# Mutating a minibinder against a putative sensory transduction regulator

The target is a putative sensory transduction regulator from Actinomycetes, possibly a single domain of it.

Target sequence: MFREVLGFLAADGWPVAPDSFDGVPCIRTRFIGTDDAWDCRARPYDPFGQLAFESVLPLTVGPEQLDAVTQLAVRANWRLLTGAFQLDLDSGELVFRTMVFLSDGVELPEPLCRGLVYSNVLTVDRCLTEFKAAAAGDDPLQAYERLAL

Starting binder sequence: MERYFILPFSDDDDDLEMYIDADLYNEFLKKNPDVIEEFVEEYPDYDLEDLRKFAEEIYEKLVDEGFDTDDNVEFRN

Predicted structure:
Amino acid sequence: MFREVLGFLAADGWPVAPDSFDGVPCIRTRFIGTDDAWDCRARPYDPFGQLAFESVLPLTVGPEQLDAVTQLAVRANWRLLTGAFQLDLDSGELVFRTMVFLSDGVELPEPLCRGLVYSNVLTVDRCLTEFKAAAAGDDPLQAYERLAL
Amino acid sequence: MERYFILPFSDDDDDLEMYIDADLYNEFLKKNPDVIEEFVEEYPDYDLEDLRKFAEEIYEKLVDEGFDTDDNVEFRN
């Protein structure tokens, strides 16, 4: 799965580098959205036929805003068909994760990889302003009402 | 809006990071389409030290291939 994802990102013009997450090899890349840019990682788990794509939102949630951002993330996730916002309550890091599963020996189809990646970054692009607002102390319910899901 | 790609870099100071202009890095990858796959084949269980070796190799190739590193590459703690 690693080579197939690497090949997709490179062919579609993404900057790519090897990276490590929790001691496991992954692919780091970067997306330039409408108003900001952020790091992403593709995390293959070949033994389980799993591939995750994660956007690391360009913000850090301070302790006073953890509850507000949690509220916004939970409400947003209910509306999403795929993917989920995930907040690390210890670090304040916020990521958006999409995932695909493949049967053993199945090659990753280009359309599936494309869906995994672009559904992720385009969702983040649409939501980023409101997550920044909640992280800055705005009312999470009002931020949710403004979300363009 | 930041337009850098950031790689962990090794100097005698382990806190160093290499910042590469994103457009320059994309041009480099187009000229060196196998560089990442070759790294992963050589180091299938790569760790942070191996990632720093990757970054050093990238920098050396950027210089050797005539890319403008003076204006497009920075090193930060």

All structures and binding effects described here are predicted by computation, and none has been measured in the laboratory.

## Phe39Met and Phe54Leu

With Phe39Met and Phe54Leu together, predicted binding is weaker than for the starting design, which remains the current lead. The binder's Phe39, in helix 2, and Phe54, in helix 3, both rest against target Pro18. The mutant cannot be placed on the target with confidence. Aromatic rings pair well with proline, so losing them may be the cause, though the two mutations cannot be judged separately.

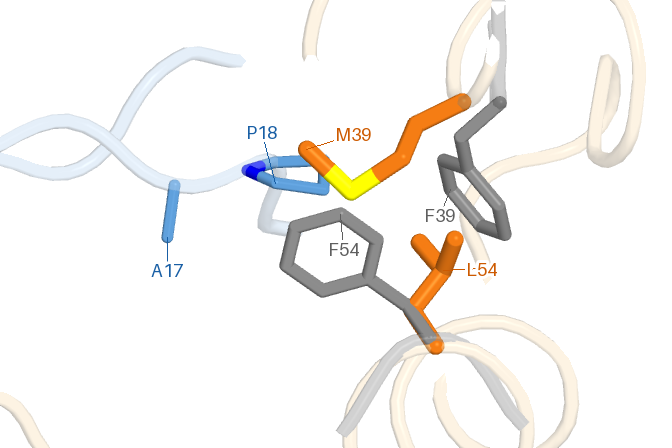
Phe39Met and Phe54Leu overlaid on the lead's pose near target Ala17 and Pro18, with old side chains gray, new ones orange and target residues blue. The close-ups each come from a single predicted structure, whose polar contacts are dashed; some don't hold up in repeat predictions, and the text doesn't count them.

## Met1Phe and Leu51Ile

Met1Phe with Leu51Ile leaves predicted binding essentially unchanged, and neither is kept. At the binder's N-terminus, Met1 only grazes target Asp36, whereas phenylalanine lies against target Asp35 and Asp36. In helix 3, Leu51 touches target Pro18 and Asp19, while isoleucine reaches only Asp19. Binder Asn26 also loses contact with target Pro15. These changes may cancel, or each may matter little.

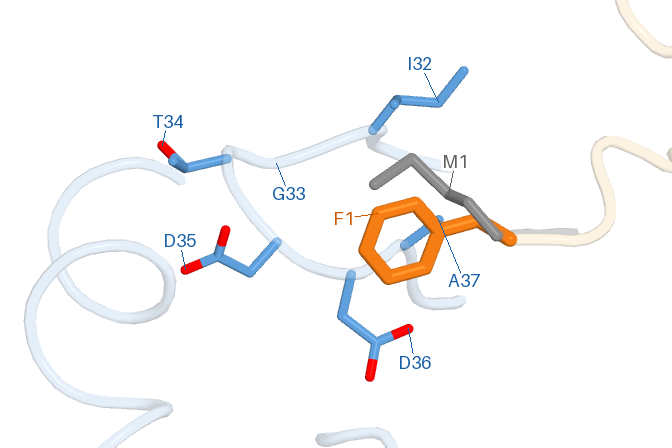
Met1Phe beside the target stretch from Ile32 to Ala37.

## Phe5Tyr and Phe54Leu

The mutant carrying Phe5Tyr and Phe54Leu ranks lower and is dropped. Phe5, on the binder's first strand, nestles among target Pro15, Val16, Ala17, Arg28, Thr29 and Arg30. No reliable binding mode emerges for the mutant. Tyrosine's hydroxyl may be hard to accommodate in such close quarters, but removing the Phe54 ring from target Pro18 could equally be responsible.

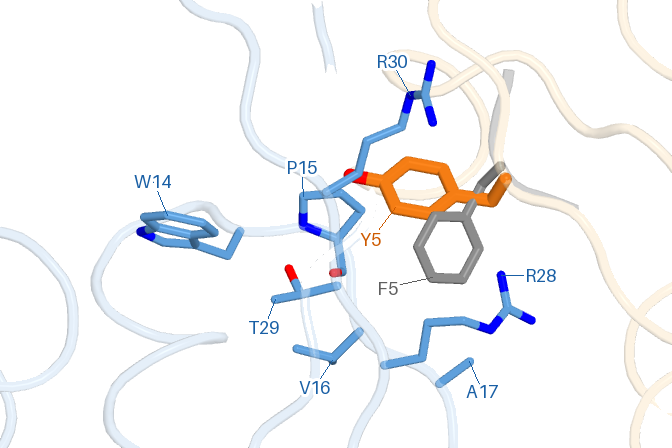
Phe5Tyr superimposed on the lead's pose, among target Trp14 to Ala17 and Arg28 to Arg30.

## Tyr4Phe and Tyr46Asn

Combining Tyr4Phe and Tyr46Asn is computed to be unfavorable, so the lead stands. Binder Tyr4, in strand 1, merely brushes target Arg30. Binder Tyr46, in a loop, lies against target Pro18, Asp19 and Pro25 and hydrogen-bonds to the backbone of Asp19 and Cys26. The mutant's position on the target is uncertain. Asparagine is probably too short to replace that ring and its hydrogen bonds, making it the likelier culprit, although it is not tested alone.

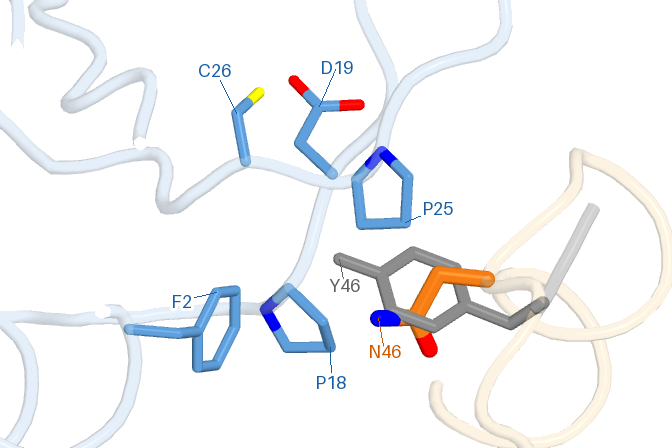
Tyr46Asn overlaid on the lead's pose, with target Phe2, Pro18, Asp19, Pro25 and Cys26.

## Pro44Leu and Phe54Ala

Pro44Leu plus Phe54Ala reduces predicted binding, and both are discarded. The binder's Pro44 sits in a loop without a lasting target contact, while alanine at 54 strips away a ring that meets target Pro18. The model finds no convincing placement. Lost packing is one possible reason, and a looser binder loop without its proline is another.

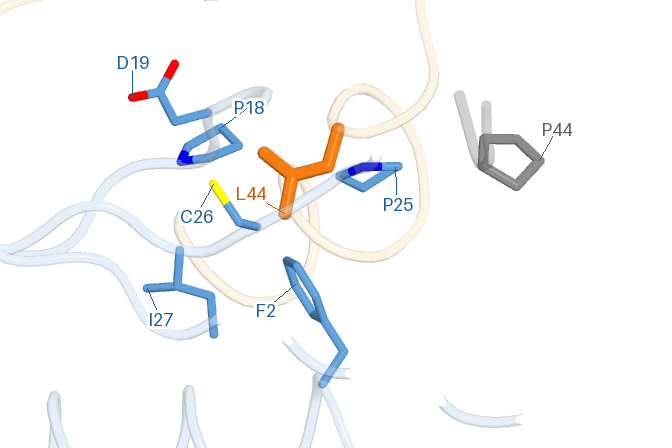
Pro44Leu laid onto the lead's pose, near target Phe2, Pro18, Asp19 and Pro25 to Ile27.

## Leu51Ile

On its own, Leu51Ile makes no appreciable difference to predicted binding and is not adopted. Binder residue 51 again keeps target Asp19 and gives up Pro18, and binder Glu41 stops packing against target Arg3. Leucine's contact with Pro18 therefore seems dispensable. The result also suggests that Met1Phe contributed little in the earlier pair.

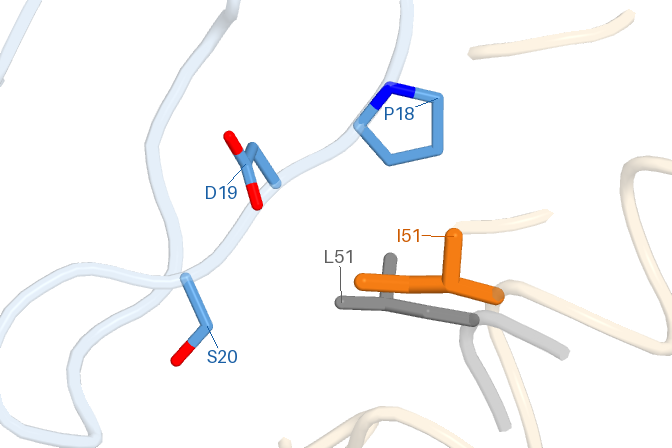
Leu51Ile next to target Pro18, Asp19 and Ser20.

## Phe39Tyr

Phe39Tyr is expected to hurt binding, and the lead keeps phenylalanine. The binder's original ring sits against target Pro18, but with one added hydroxyl the complex is no longer modelled confidently. Being aromatic is apparently not enough here. The hydroxyl may crowd its neighbors or be buried without a hydrogen-bonding partner.

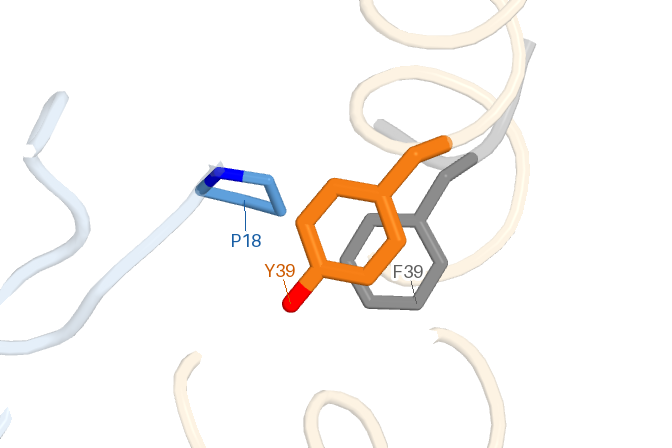
Phe39Tyr superimposed on the lead's pose beside target Pro18.

## Ile36Gln

Predicted binding is weaker with Ile36Gln, which is set aside. From the binder's helix 2, Ile36 contacts a nonpolar patch formed by target Leu6, Val16 and Pro18. The glutamine mutant has no dependable pose. Its amide would probably have to shed water against a surface offering few hydrogen bonds in return.

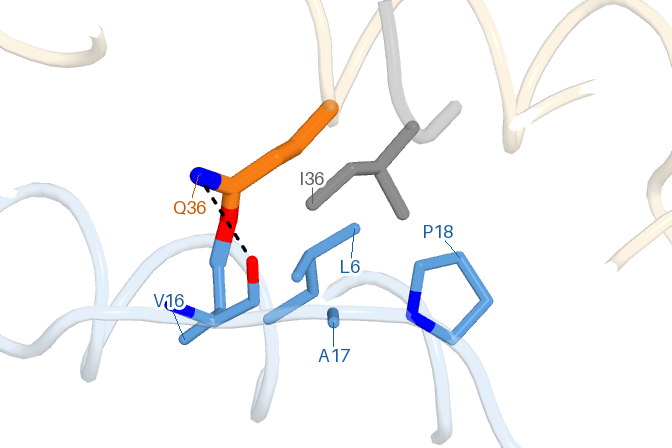
Ile36Gln facing target Leu6, Val16, Ala17 and Pro18.

## Ile36Val

Ile36Val improves predicted binding, and this mutant becomes the current lead. Valine retains the contacts with target Leu6, Val16 and Pro18. Elsewhere, binder Phe5 loses its contact with target Val16, and binder Tyr25 its contact with Pro15, so the contacts alone do not explain the gain. Together with the glutamine result, it suggests that the patch suits a compact, nonpolar side chain.

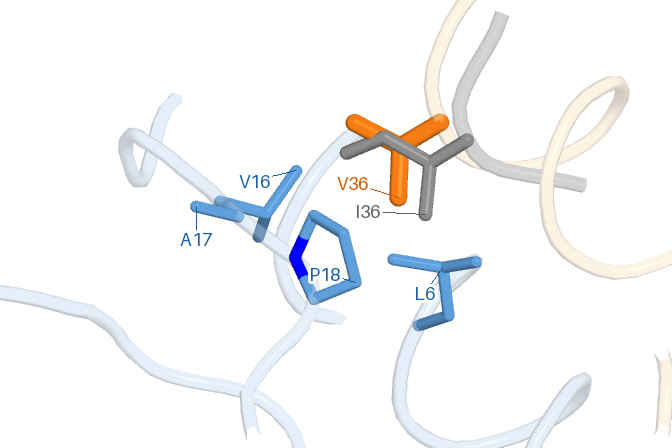
Ile36Val with target Leu6, Val16, Ala17 and Pro18.

## Ile6Val

Ile6Val ranks level with the lead and is not carried forward. Ile6, in the binder's strand 1, makes a backbone hydrogen bond to target Arg28, while valine is modelled only skimming that residue. Both side chains are beta-branched and suit strands, which may explain the tolerance.

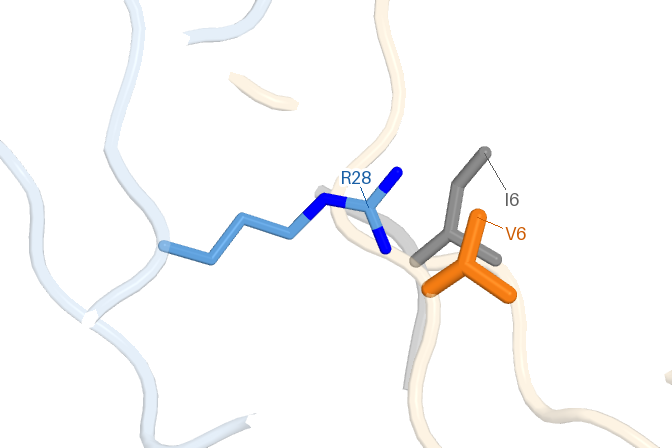
Ile6Val beside target Arg28.

## Val40Leu

The Val40Leu mutant ranks lower, leaving the lead as it is. Val40, in the binder's helix 2, sits against target Phe2. Leucine makes only glancing contact with target Phe2, Pro18 and Ile27. In this setting, the longer side chain seems to exchange a settled fit for a loose one.

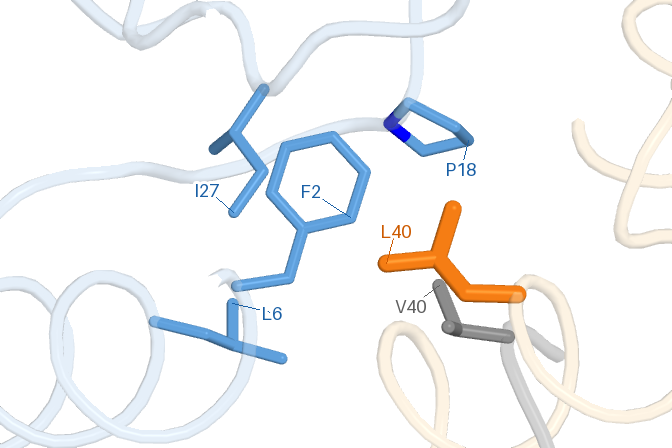
Val40Leu among target Phe2, Leu6, Pro18 and Ile27.

## Arg3Asp and Val40Leu

Arg3Asp paired with Val40Leu is computed to be favorable, and both enter the current lead. The binder's Arg3, in the N-terminal loop, lies against target Ile32 and Ala37. Aspartate instead meets target Arg30 and forms a salt bridge with it. Binder Leu40 still touches lightly, now at target Leu6, Pro18 and Ile27. Binder Phe5 regains target Val16, and binder Tyr25 regains Pro15.

Because Val40Leu alone ranks lower against the same lead, the gain points to Arg3Asp. The likely reason is that a negative charge now replaces a positive one near the target's arginine.

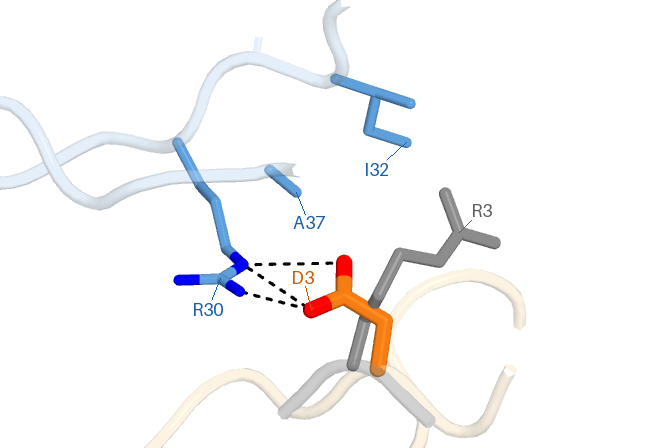
Arg3Asp with target Arg30, Ile32 and Ala37.

## Phe5Val

With Phe5Val, predicted binding is sharply reduced, and the mutation is rejected. The binder's phenylalanine spans target Pro15 to Ala17 and Arg28 to Arg30, and the valine mutant yields no trustworthy complex. Valine is hydrophobic and suits a strand, but is probably far too small to fill this site. This single mutation marks Phe5 as a likely anchor.

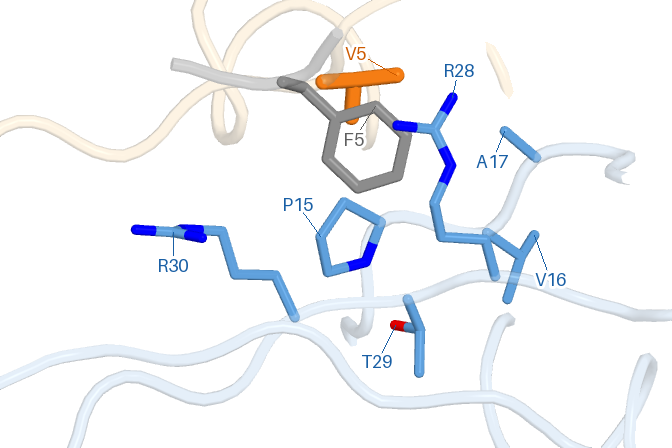
Phe5Val amid target Pro15 to Ala17 and Arg28 to Arg30.

## Glu41Gln

Predicted binding is about the same after Glu41Gln, so glutamate stays. In the starting design, Glu41 of binder helix 2 forms a salt bridge with target Arg3. In the current lead it only just reaches that arginine, as does glutamine. Removing a charge that is no longer closely paired would be expected to cost little.

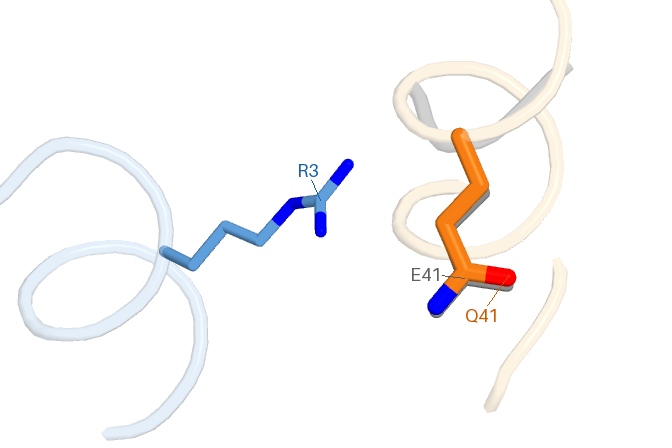
Glu41Gln near target Arg3.

## Tyr25Ile and Phe39Lys

Tyr25Ile with Phe39Lys ranks far lower, and neither is retained. Tyr25, in the binder's helix 1, rests on target Pro15 and hydrogen-bonds to the backbone of Val16, a bond isoleucine's side chain cannot make. Lysine at binder position 39 replaces the ring against target Pro18 with a flexible, charged chain. The mutant's placement is unresolved, and either change could account for the large drop.

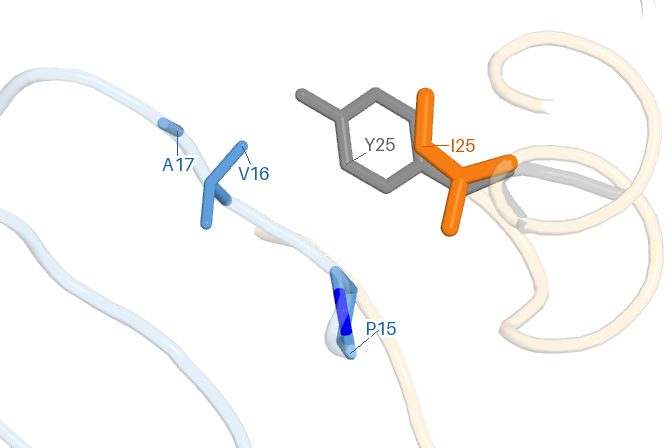
Tyr25Ile overlaid on the lead's pose, beside target Pro15, Val16 and Ala17.

## Ala22Val

Ala22Val gives stronger predicted binding and takes over as the current lead. Ala22, in the binder's helix 1, has no consistent contact with the target, whereas valine reaches target Pro15. Binder Phe54 also gains a contact with target Ala17. The extra methyl groups plausibly fill a gap beside the proline's nonpolar ring.

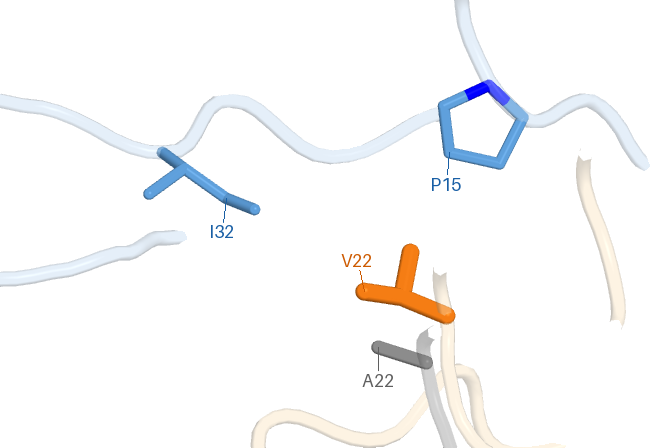
Ala22Val with target Pro15 and Ile32.

## Ile6Val and Glu41Asp

Together, Ile6Val and Glu41Asp are expected to help binding, and both are kept. Binder position 6 holds its backbone hydrogen bond to target Arg28 with either side chain. Binder Glu41 has no stable target contact in the preceding lead, but aspartate forms a salt bridge with target Arg3, and binder Leu40 now packs against that arginine too.

The shorter acid may be better placed for charge pairing. Since Ile6Val was neutral in an earlier lead, Glu41Asp is the likelier contributor, but it is not tested alone.

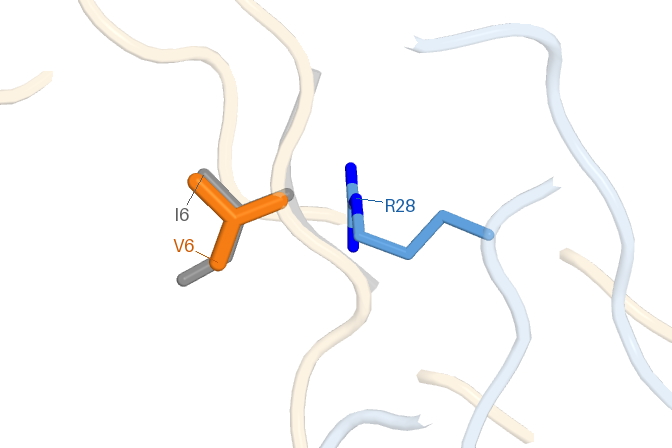
Ile6Val alongside target Arg28.

## The resulting design

The best design overall carries Arg3Asp, Ile6Val, Ala22Val, Ile36Val, Val40Leu and Glu41Asp. It ranks far higher than the starting design, and its interface is predicted with confidence.

Final binder sequence: MEDYFVLPFSDDDDDLEMYIDVDLYNEFLKKNPDVVEEFLDEYPDYDLEDLRKFAEEIYEKLVDEGFDTDDNVEFRN

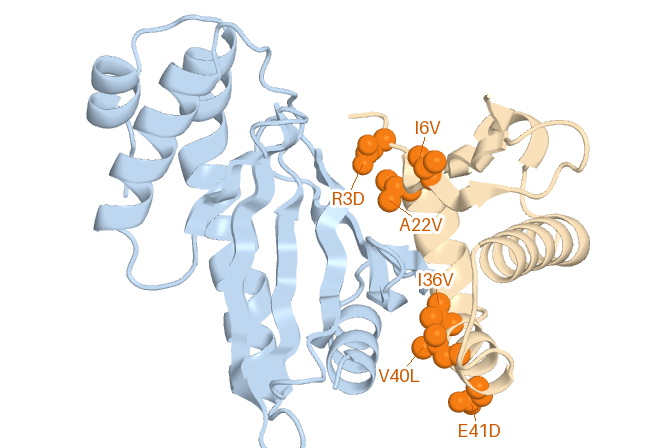
The final complex, with the target pale blue, the binder pale orange and side chains that differ from the start shown as orange spheres.

## What this target wants from a binder

The predictions favor nonpolar packing around the target's Pro15 to Pro18 stretch. Binder position 5 needs a large ring, with phenylalanine fitting between that stretch and target Arg28 to Arg30. Beside it, binder residues 4 and 6 make backbone hydrogen bonds to target Arg30 and Arg28. Phenylalanine is preferred at binder position 39, against target Pro18, and valine at positions 36 and 22, against the target's Leu6 patch and Pro15 respectively.

Binder Tyr25 and Tyr46 combine ring packing with hydrogen bonds to the target backbone, and binder Phe54 covers target Ala17 and Pro18. All three look worth preserving, although they were only changed in double mutants.

The models also favor acids facing the target's arginines: aspartate at binder position 3 for Arg30 and, less certainly, at 41 for Arg3. Binder positions 1, 6 and 51 appear to tolerate the hydrophobic swaps tried.

The predictions argue against shrinking binder Phe5, introducing polar groups at 36 or 39, and keeping arginine at 3. Extra bulk is no sure benefit either, as leucine at binder position 40 is unfavorable alone and enters the final design only alongside Arg3Asp.